# Shaping a nanobody against a CoA-binding protein

A serine near the end of a helix, with acidic residues on either side, marks one patch on the surface of a CoA-binding protein from Bacteroidota. That protein was the target here, and the binder was a nanobody whose three variable loops are called CDR1, CDR2 and CDR3. Every structure and every effect on binding below came from computation, not experiment.

Target sequence: MEKTTLVLGASPKPDRFAYKAVRSLQRRSIPVIAIGRKDYDLEGIKIRKGKPGDIGPVHTVTLFLNPKNQEEYYDYILSLEPARIIFNPGTWNPAFAEIASKQGIQIVNDCMLIMLNNGKF

Starting nanobody: EVQLVESGGGLVQPGGSLRLSCAASGVTSRGYLMGWFRQAPGKGREFVATHTYKNGEDRTNYADSVKGRFTISRDNAGNSVYLQMNSLRAEDTAVYYCLFLERDESGPYPIRLYWGQGTQVTVSS

Co-folded model of the target and the binder:
Amino acid sequence: MEKTTLVLGASPKPDRFAYKAVRSLQRRSIPVIAIGRKDYDLEGIKIRKGKPGDIGPVHTVTLFLNPKNQEEYYDYILSLEPARIIFNPGTWNPAFAEIASKQGIQIVNDCMLIMLNNGKF
Amino acid sequence: EVQLVESGGGLVQPGGSLRLSCAASGVTSRGYLMGWFRQAPGKGREFVATHTYKNGEDRTNYADSVKGRFTISRDNAGNSVYLQMNSLRAEDTAVYYCLFLERDESGPYPIRLYWGQGTQVTVSS
């Protein structure tokens, strides 16, 4: 089963963890959808802005947004019905995590890059 | 437009009781998860209790700090949820927020989360 992963809060800047997350998923042939502040489509990185409705099934949502900026995405994330949400460092949101867990979504509070490197993704 | 209106907050002495109510209006379907969160000054929003109705099954969940003292209940016909708060303690002082989760297939986001505006509970001797 492919773990199609939505990177929410993606960045085209190579020094950002969200950028590294997209590249790390690509290197491992994990299908990735990236959503960020601006549309960007260059050199194998495609980032879509907003809340596109045509992204297909998503297994994992991995967050690179602080809790305040997550608020506008609650309905979007819940409606995707992912199997898992990963709260990367700086993004932990206990209220949203509790709501999502009651919907049967696995909650992971961990760095996804470390999880990928250790084979725990 | 869905609106959640909390009521029943107030000032009460330690050991006292309050009953919070939350009424959902403007809903397009019956909510399948309703519940209560709370926020004390300077702190994040904390889980209190949820009531889930799914596949003919009711399930309640409580934060450890309120188990045995608080009871969540729900009027499915009116889309209202209640929180009976007994044996109140100073640490229960907070703004209490109702939440409502519905499935509405008519819009682009079929699972929608709503919050109320909050009702203040103050437990003070």

Residues are numbered sequentially along each chain, not by an antibody scheme. The starting design had no reliable modelled position on the target.

## CDR3, CDR1 and the surface around Ser79

The first mutant changed Pro110 to Arg in CDR3, and predicted binding went up. The binder now settled into place, with Arg110 hydrogen-bonded to target Ser79 and forming a salt bridge with target Glu81. Arginine offers both a positive charge and the backbone NH that proline lacks, and either could have helped. This mutant became the current lead.

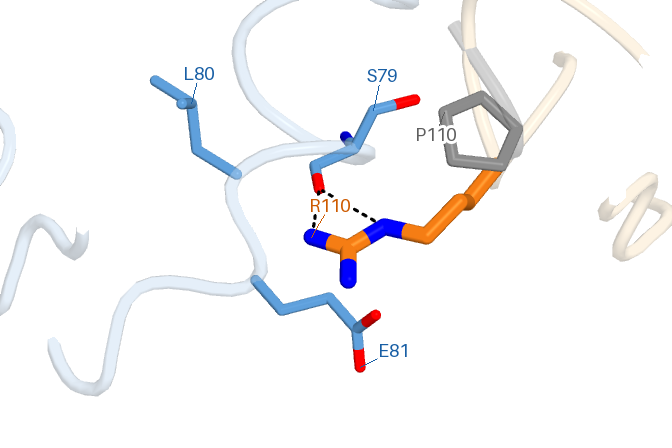
Pro110 to Arg beside target Ser79, Leu80 and Glu81, with the old side chain gray, the new one orange and target residues blue. The close-ups each come from a single predicted structure, whose polar contacts are dashed; the description keeps to bonds found in a majority of the models.

For the mutant combining Tyr32 to Leu, Glu102 to Tyr and Pro108 to Arg, expected binding was much stronger than the current lead's. In CDR1, Leu32 only brushed target Gln103, giving up the tyrosine's hydrogen bond. In CDR3, position 102 made no lasting contact before or after, while Arg108 gained a hydrogen bond to the backbone of target Lys51. Credit could not be divided among the substitutions, and all three were carried forward.

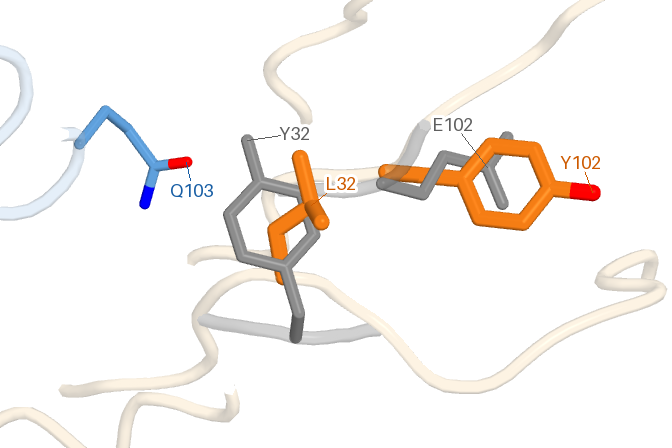
Tyr32 to Leu and Glu102 to Tyr, with target Gln103.

Carrying Tyr109 to His, the binder formed a weaker predicted interaction than the current lead. This CDR3 tyrosine had lain against Asp75, Tyr76 and Ser79 on the target helix, whereas histidine only grazed Ser79. The smaller, more polar ring probably covered that surface poorly.

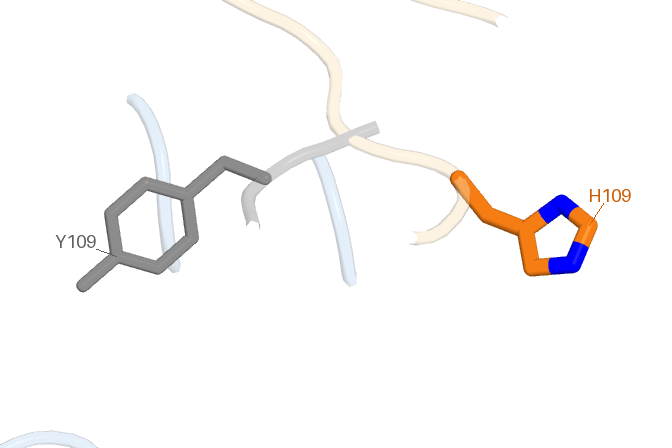
Tyr109 to His, with the old binder laid onto the new pose and no target residue near enough to draw.

Per the model, Arg103 to Asn in CDR3 lowered affinity. The arginine had formed a salt bridge with target Glu81. Asparagine, shorter and neutral, kept no stable contact, suggesting that reach or charge mattered here.

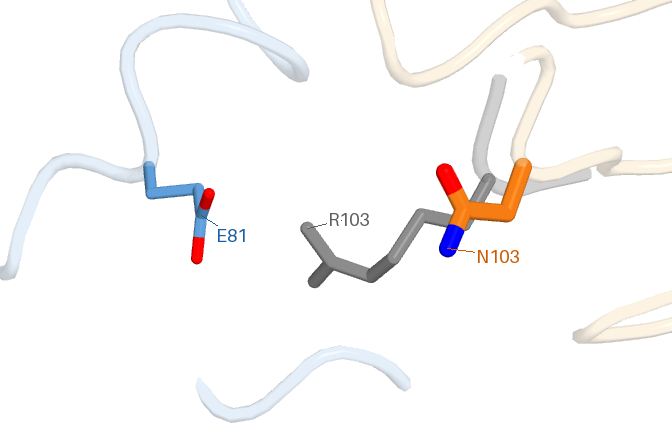
Arg103 to Asn, with target Glu81.

## Between Lys102 and Glu81 on the target

Grafting Thr52 to Phe onto the current lead greatly loosened its predicted grip. In CDR2, the threonine had just grazed target Lys102, and phenylalanine rested against it more fully. However, binder Tyr109 lost its contact with target Asp75. The bulky ring may have shifted the binder, buying a local contact at the expense of the wider fit.

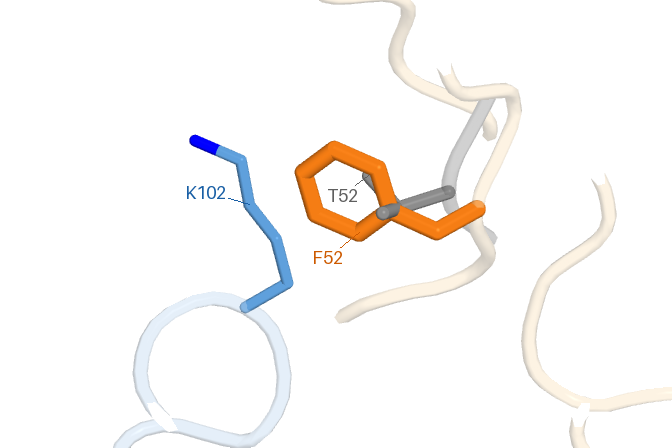
Thr52 to Phe, with target Lys102.

When Arg110 to Pro restored the starting residue, predicted binding went down. Proline still lay against target Ser79, but the backbone hydrogen bond to that serine was gone. Its missing NH and restricted backbone geometry were plausible causes.

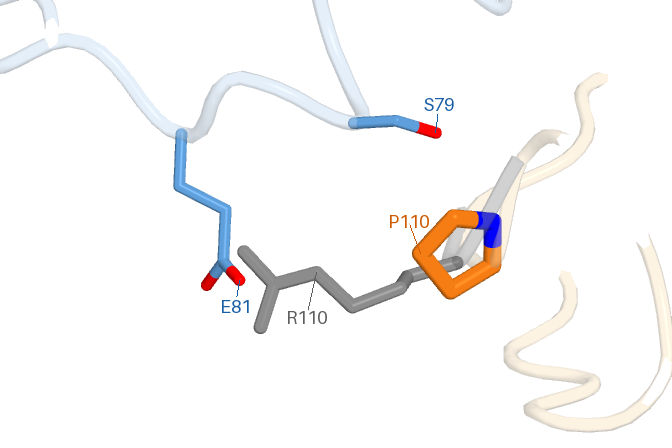
Arg110 to Pro, with target Ser79 and Glu81.

For the Arg103 to His mutant, binding was expected to be weaker than the current lead's. Like asparagine, histidine lost the salt bridge to target Glu81 and found no replacement. It is mostly uncharged at neutral pH, so both results pointed to a need for a long, positive side chain.

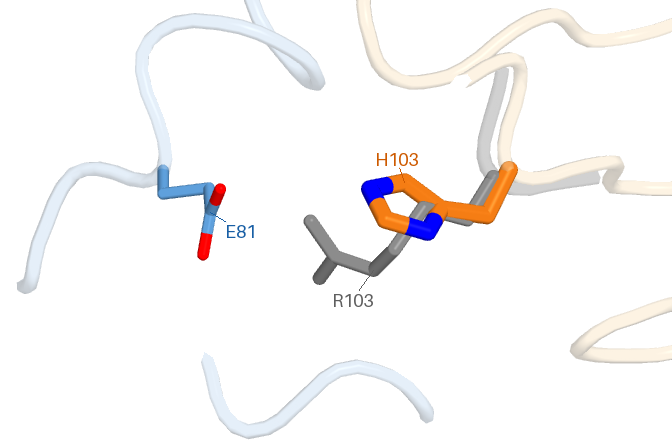
Arg103 to His, with target Glu81.

With Thr52 to Gly and Asn55 to Gly, the modelled interaction was stronger than the current lead's. Neither CDR2 glycine held a contact with the target, but their neighbours gained some. Binder Tyr53 settled against target Lys102, while binder Lys54 made a backbone-to-backbone hydrogen bond with that lysine and met target Gly104. Less bulk or more flexibility may have let the loop approach, though neither substitution was tested alone. This mutant became the current lead.

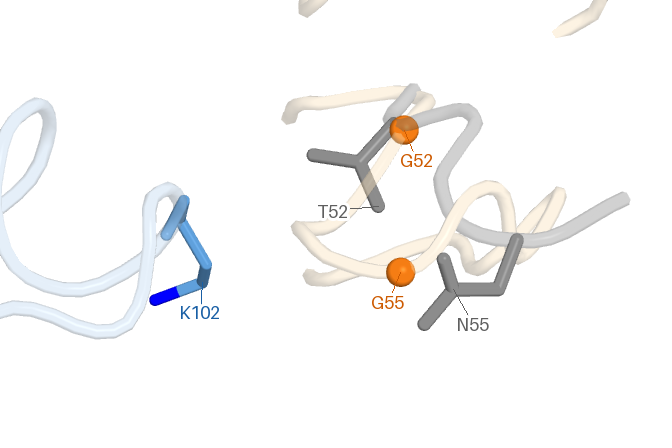
Thr52 to Gly and Asn55 to Gly, with target Lys102.

## Along the Asp75 helix

The model indicated that Leu32 to Tyr, Glu105 to Ser and Arg110 to Pro together cut affinity sharply. The binder no longer had a dependable placement. In the current lead, Leu32 had only brushed target Gln103 and Glu105 had no lasting contact, whereas Arg110 bonded to target Ser79 and Glu81. Proline had already scored poorly alone, making it a likely contributor, but the other substitutions could have added to the loss.

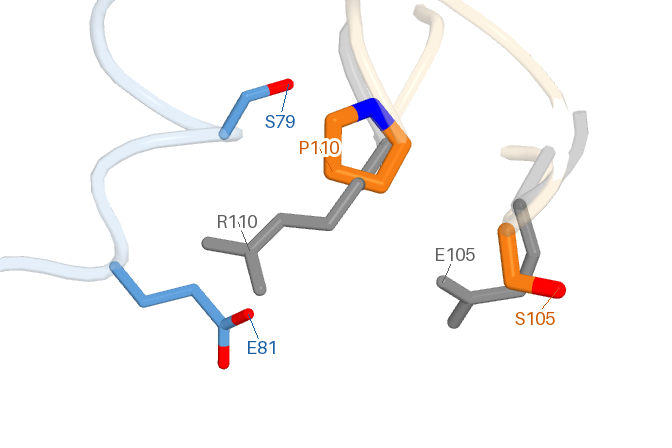
Arg110 to Pro and Glu105 to Ser, with target Ser79 and Glu81.

Introducing Tyr109 to Arg weakened the computed hold considerably. Arginine kept none of the tyrosine's contacts with target Asp75, Tyr76 and Ser79, and the CDR2 contacts with target Lys102 and Gly104 vanished too. Despite the nearby aspartate, a positive charge apparently could not replace a broad aromatic ring.

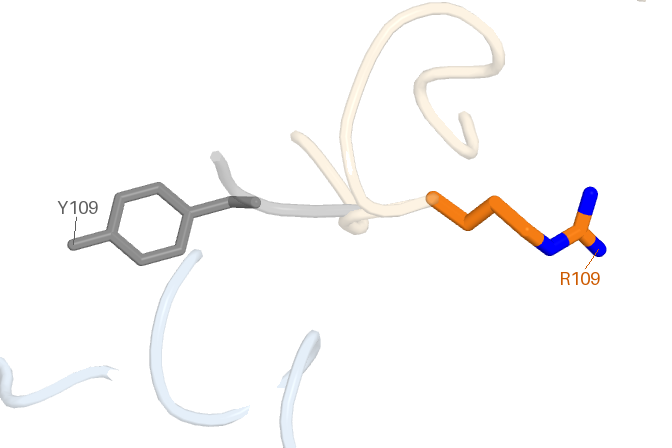
Tyr109 to Arg, with the old binder laid onto the new pose and no target residue within drawing range.

With Leu101 to Phe and Arg112 to Asp in CDR3, predicted binding fell steeply. No reliable pose remained. Leu101 had rested against target Gln103, and Arg112 had lain along target Asp75 in a salt bridge. Aspartate would face a like charge there, and phenylalanine might crowd its site, but the effects could not be separated.

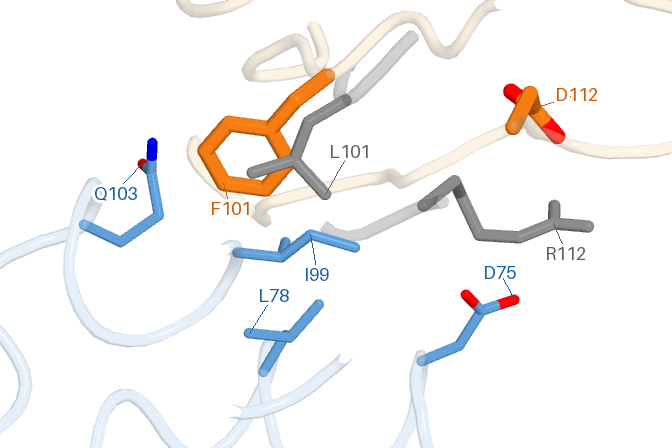
Leu101 to Phe and Arg112 to Asp, laid onto the earlier design's pose, with target Asp75, Leu78, Ile99 and Gln103.

The Tyr109 to Lys mutant was expected to bind far more weakly than the current lead. Lysine, like arginine, made no stable contact, and the same CDR2 contacts were lost. Taken with the histidine result, this suggested that the tyrosine's large ring helped seat the binder as a whole.

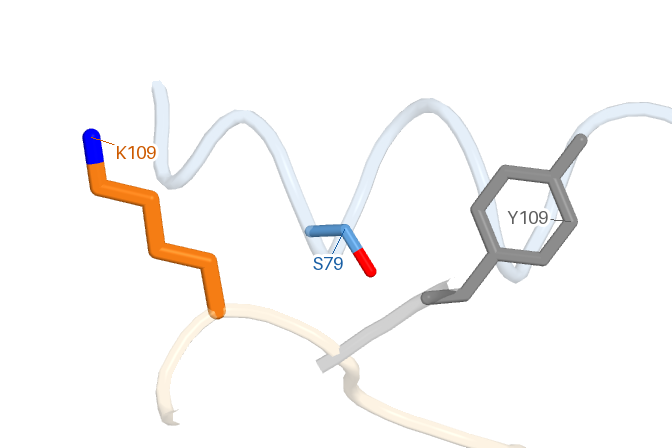
Tyr109 to Lys, with the old binder laid onto the new pose and target Ser79 drawn.

## Around Ile99 and the neighbouring loops

Bearing Leu33 to Ile, Arg103 to Thr and Arg112 to Ile, the binder had a much weaker predicted interaction. The model could not place it with confidence. Leu33 in CDR1 had nestled against target Ile99 and Lys102, and the arginines had paired with target Glu81 and Asp75. Removing those charges plausibly hurt, although the altered branching at position 33 may also have mattered.

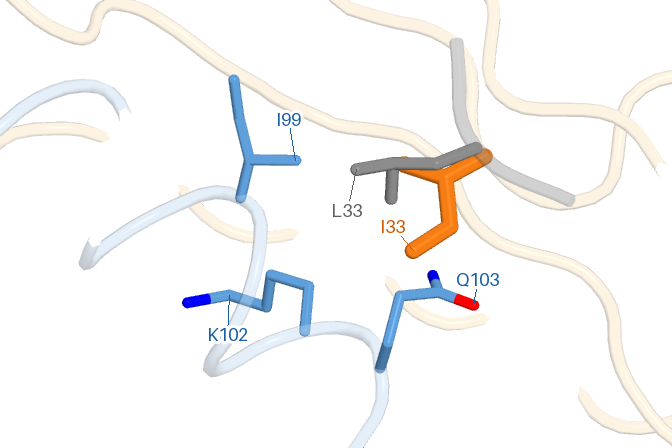
Leu33 to Ile, laid onto the earlier design's pose, with target Ile99, Lys102 and Gln103.

According to the model, Tyr53 to Phe with Glu105 to Arg reduced affinity. Phe53 lost the tyrosine's contact with target Lys102, and binder Lys54 let go of target Lys102 and Gly104. Position 105 made no lasting contact with either side chain. The tyrosine hydroxyl may have helped position CDR2, but an indirect effect of the charge reversal was also possible.

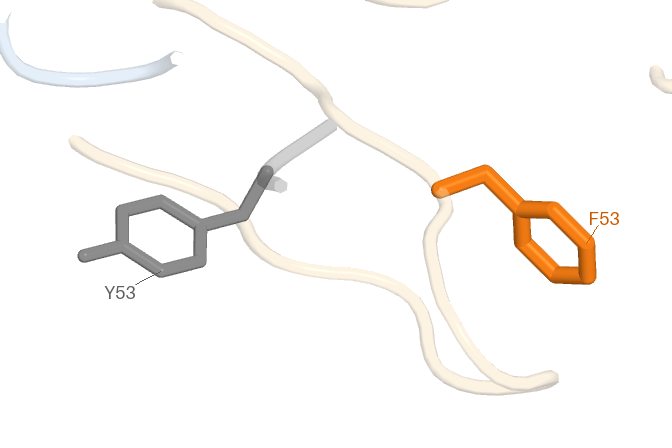
Tyr53 to Phe, with the old binder laid onto the new pose and no target residue close enough to show.

Putting Arg108 to Gly into the current lead greatly slackened its predicted grip. The hydrogen bond to the backbone of target Lys51 disappeared. Farther away, binder Lys54 lost target Gly104 and binder Leu113 lost target Leu78. The arginine may have tethered CDR3, and glycine may also have made the loop too flexible.

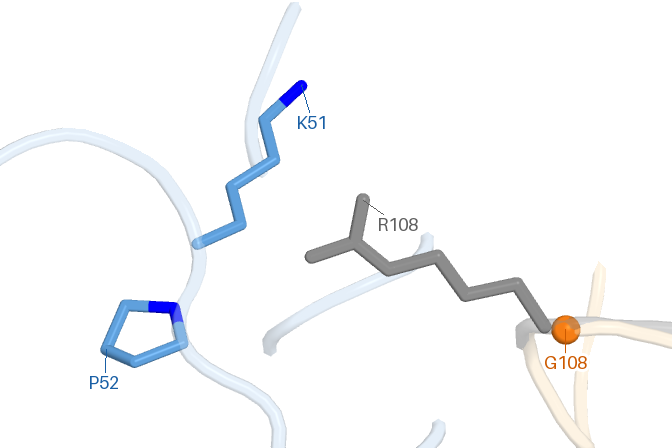
Arg108 to Gly, with target Lys51 and Pro52.

With Leu33 to Phe, Arg110 to Ser and Ile111 to Gln, predicted binding dropped sharply. Again no trustworthy pose emerged. Leu33 had contacted target Ile99 and Lys102, and Arg110 had engaged target Ser79 and Glu81. Ile111 had lain against target Leu78 and Glu81 while its backbone bonded to Ser79. Added bulk, lost charge and a polar group at a hydrophobic contact were all possible causes.

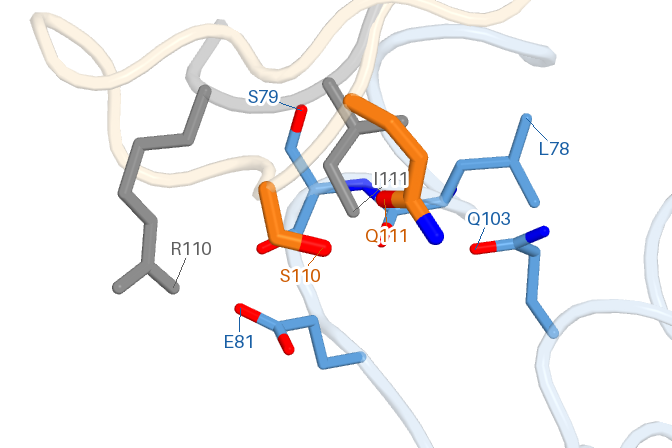
Ile111 to Gln and Arg110 to Ser, laid onto the earlier design's pose, with target Leu78, Ser79, Glu81 and Gln103.

## The whole interface

The best design overall was the mutant that introduced the CDR2 glycines. It carried Tyr32 to Leu, Thr52 to Gly, Asn55 to Gly, Glu102 to Tyr, Pro108 to Arg and Pro110 to Arg. It had a confidently modelled interface and far better predicted binding than the start.

Final nanobody: EVQLVESGGGLVQPGGSLRLSCAASGVTSRGLLMGWFRQAPGKGREFVATHGYKGGEDRTNYADSVKGRFTISRDNAGNSVYLQMNSLRAEDTAVYYCLFLYRDESGRYRIRLYWGQGTQVTVSS

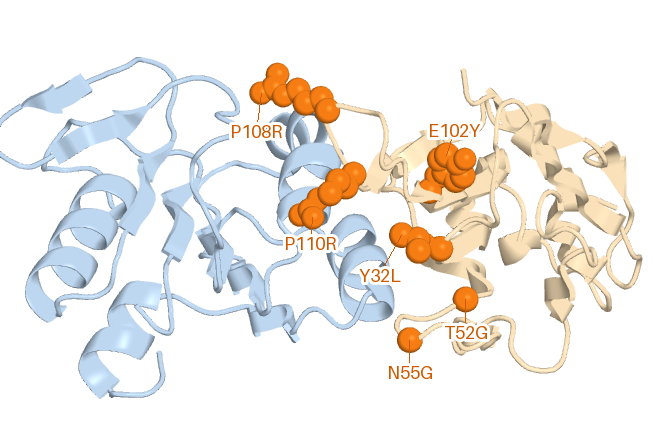
The final complex, with the target pale blue, the binder pale orange and side chains that differ from the start as orange spheres.

The predictions favored a CDR3 laid along the target's Asp75 to Glu81 stretch. Single substitutions supported tyrosine at binder position 109 and arginine at 103, 108 and 110, reaching target Glu81, the Lys51 backbone and Ser79. Binder Arg112 complemented target Asp75, though it was only changed in combination.

Hydrophobic side chains filled out the modelled interface. Binder Ile111 and Leu113 covered target Leu78, while binder Leu33, Phe37, Leu99, Leu113 and Trp115 gathered around target Ile99. Their individual importance was untested. Near target Lys102, the favored CDR2 had glycines flanking Tyr53 and Lys54.

The predictions argued against a bulky ring at binder position 52, proline at 110, glycine at 108, short neutral residues at 103, and histidine or a positive charge at 109.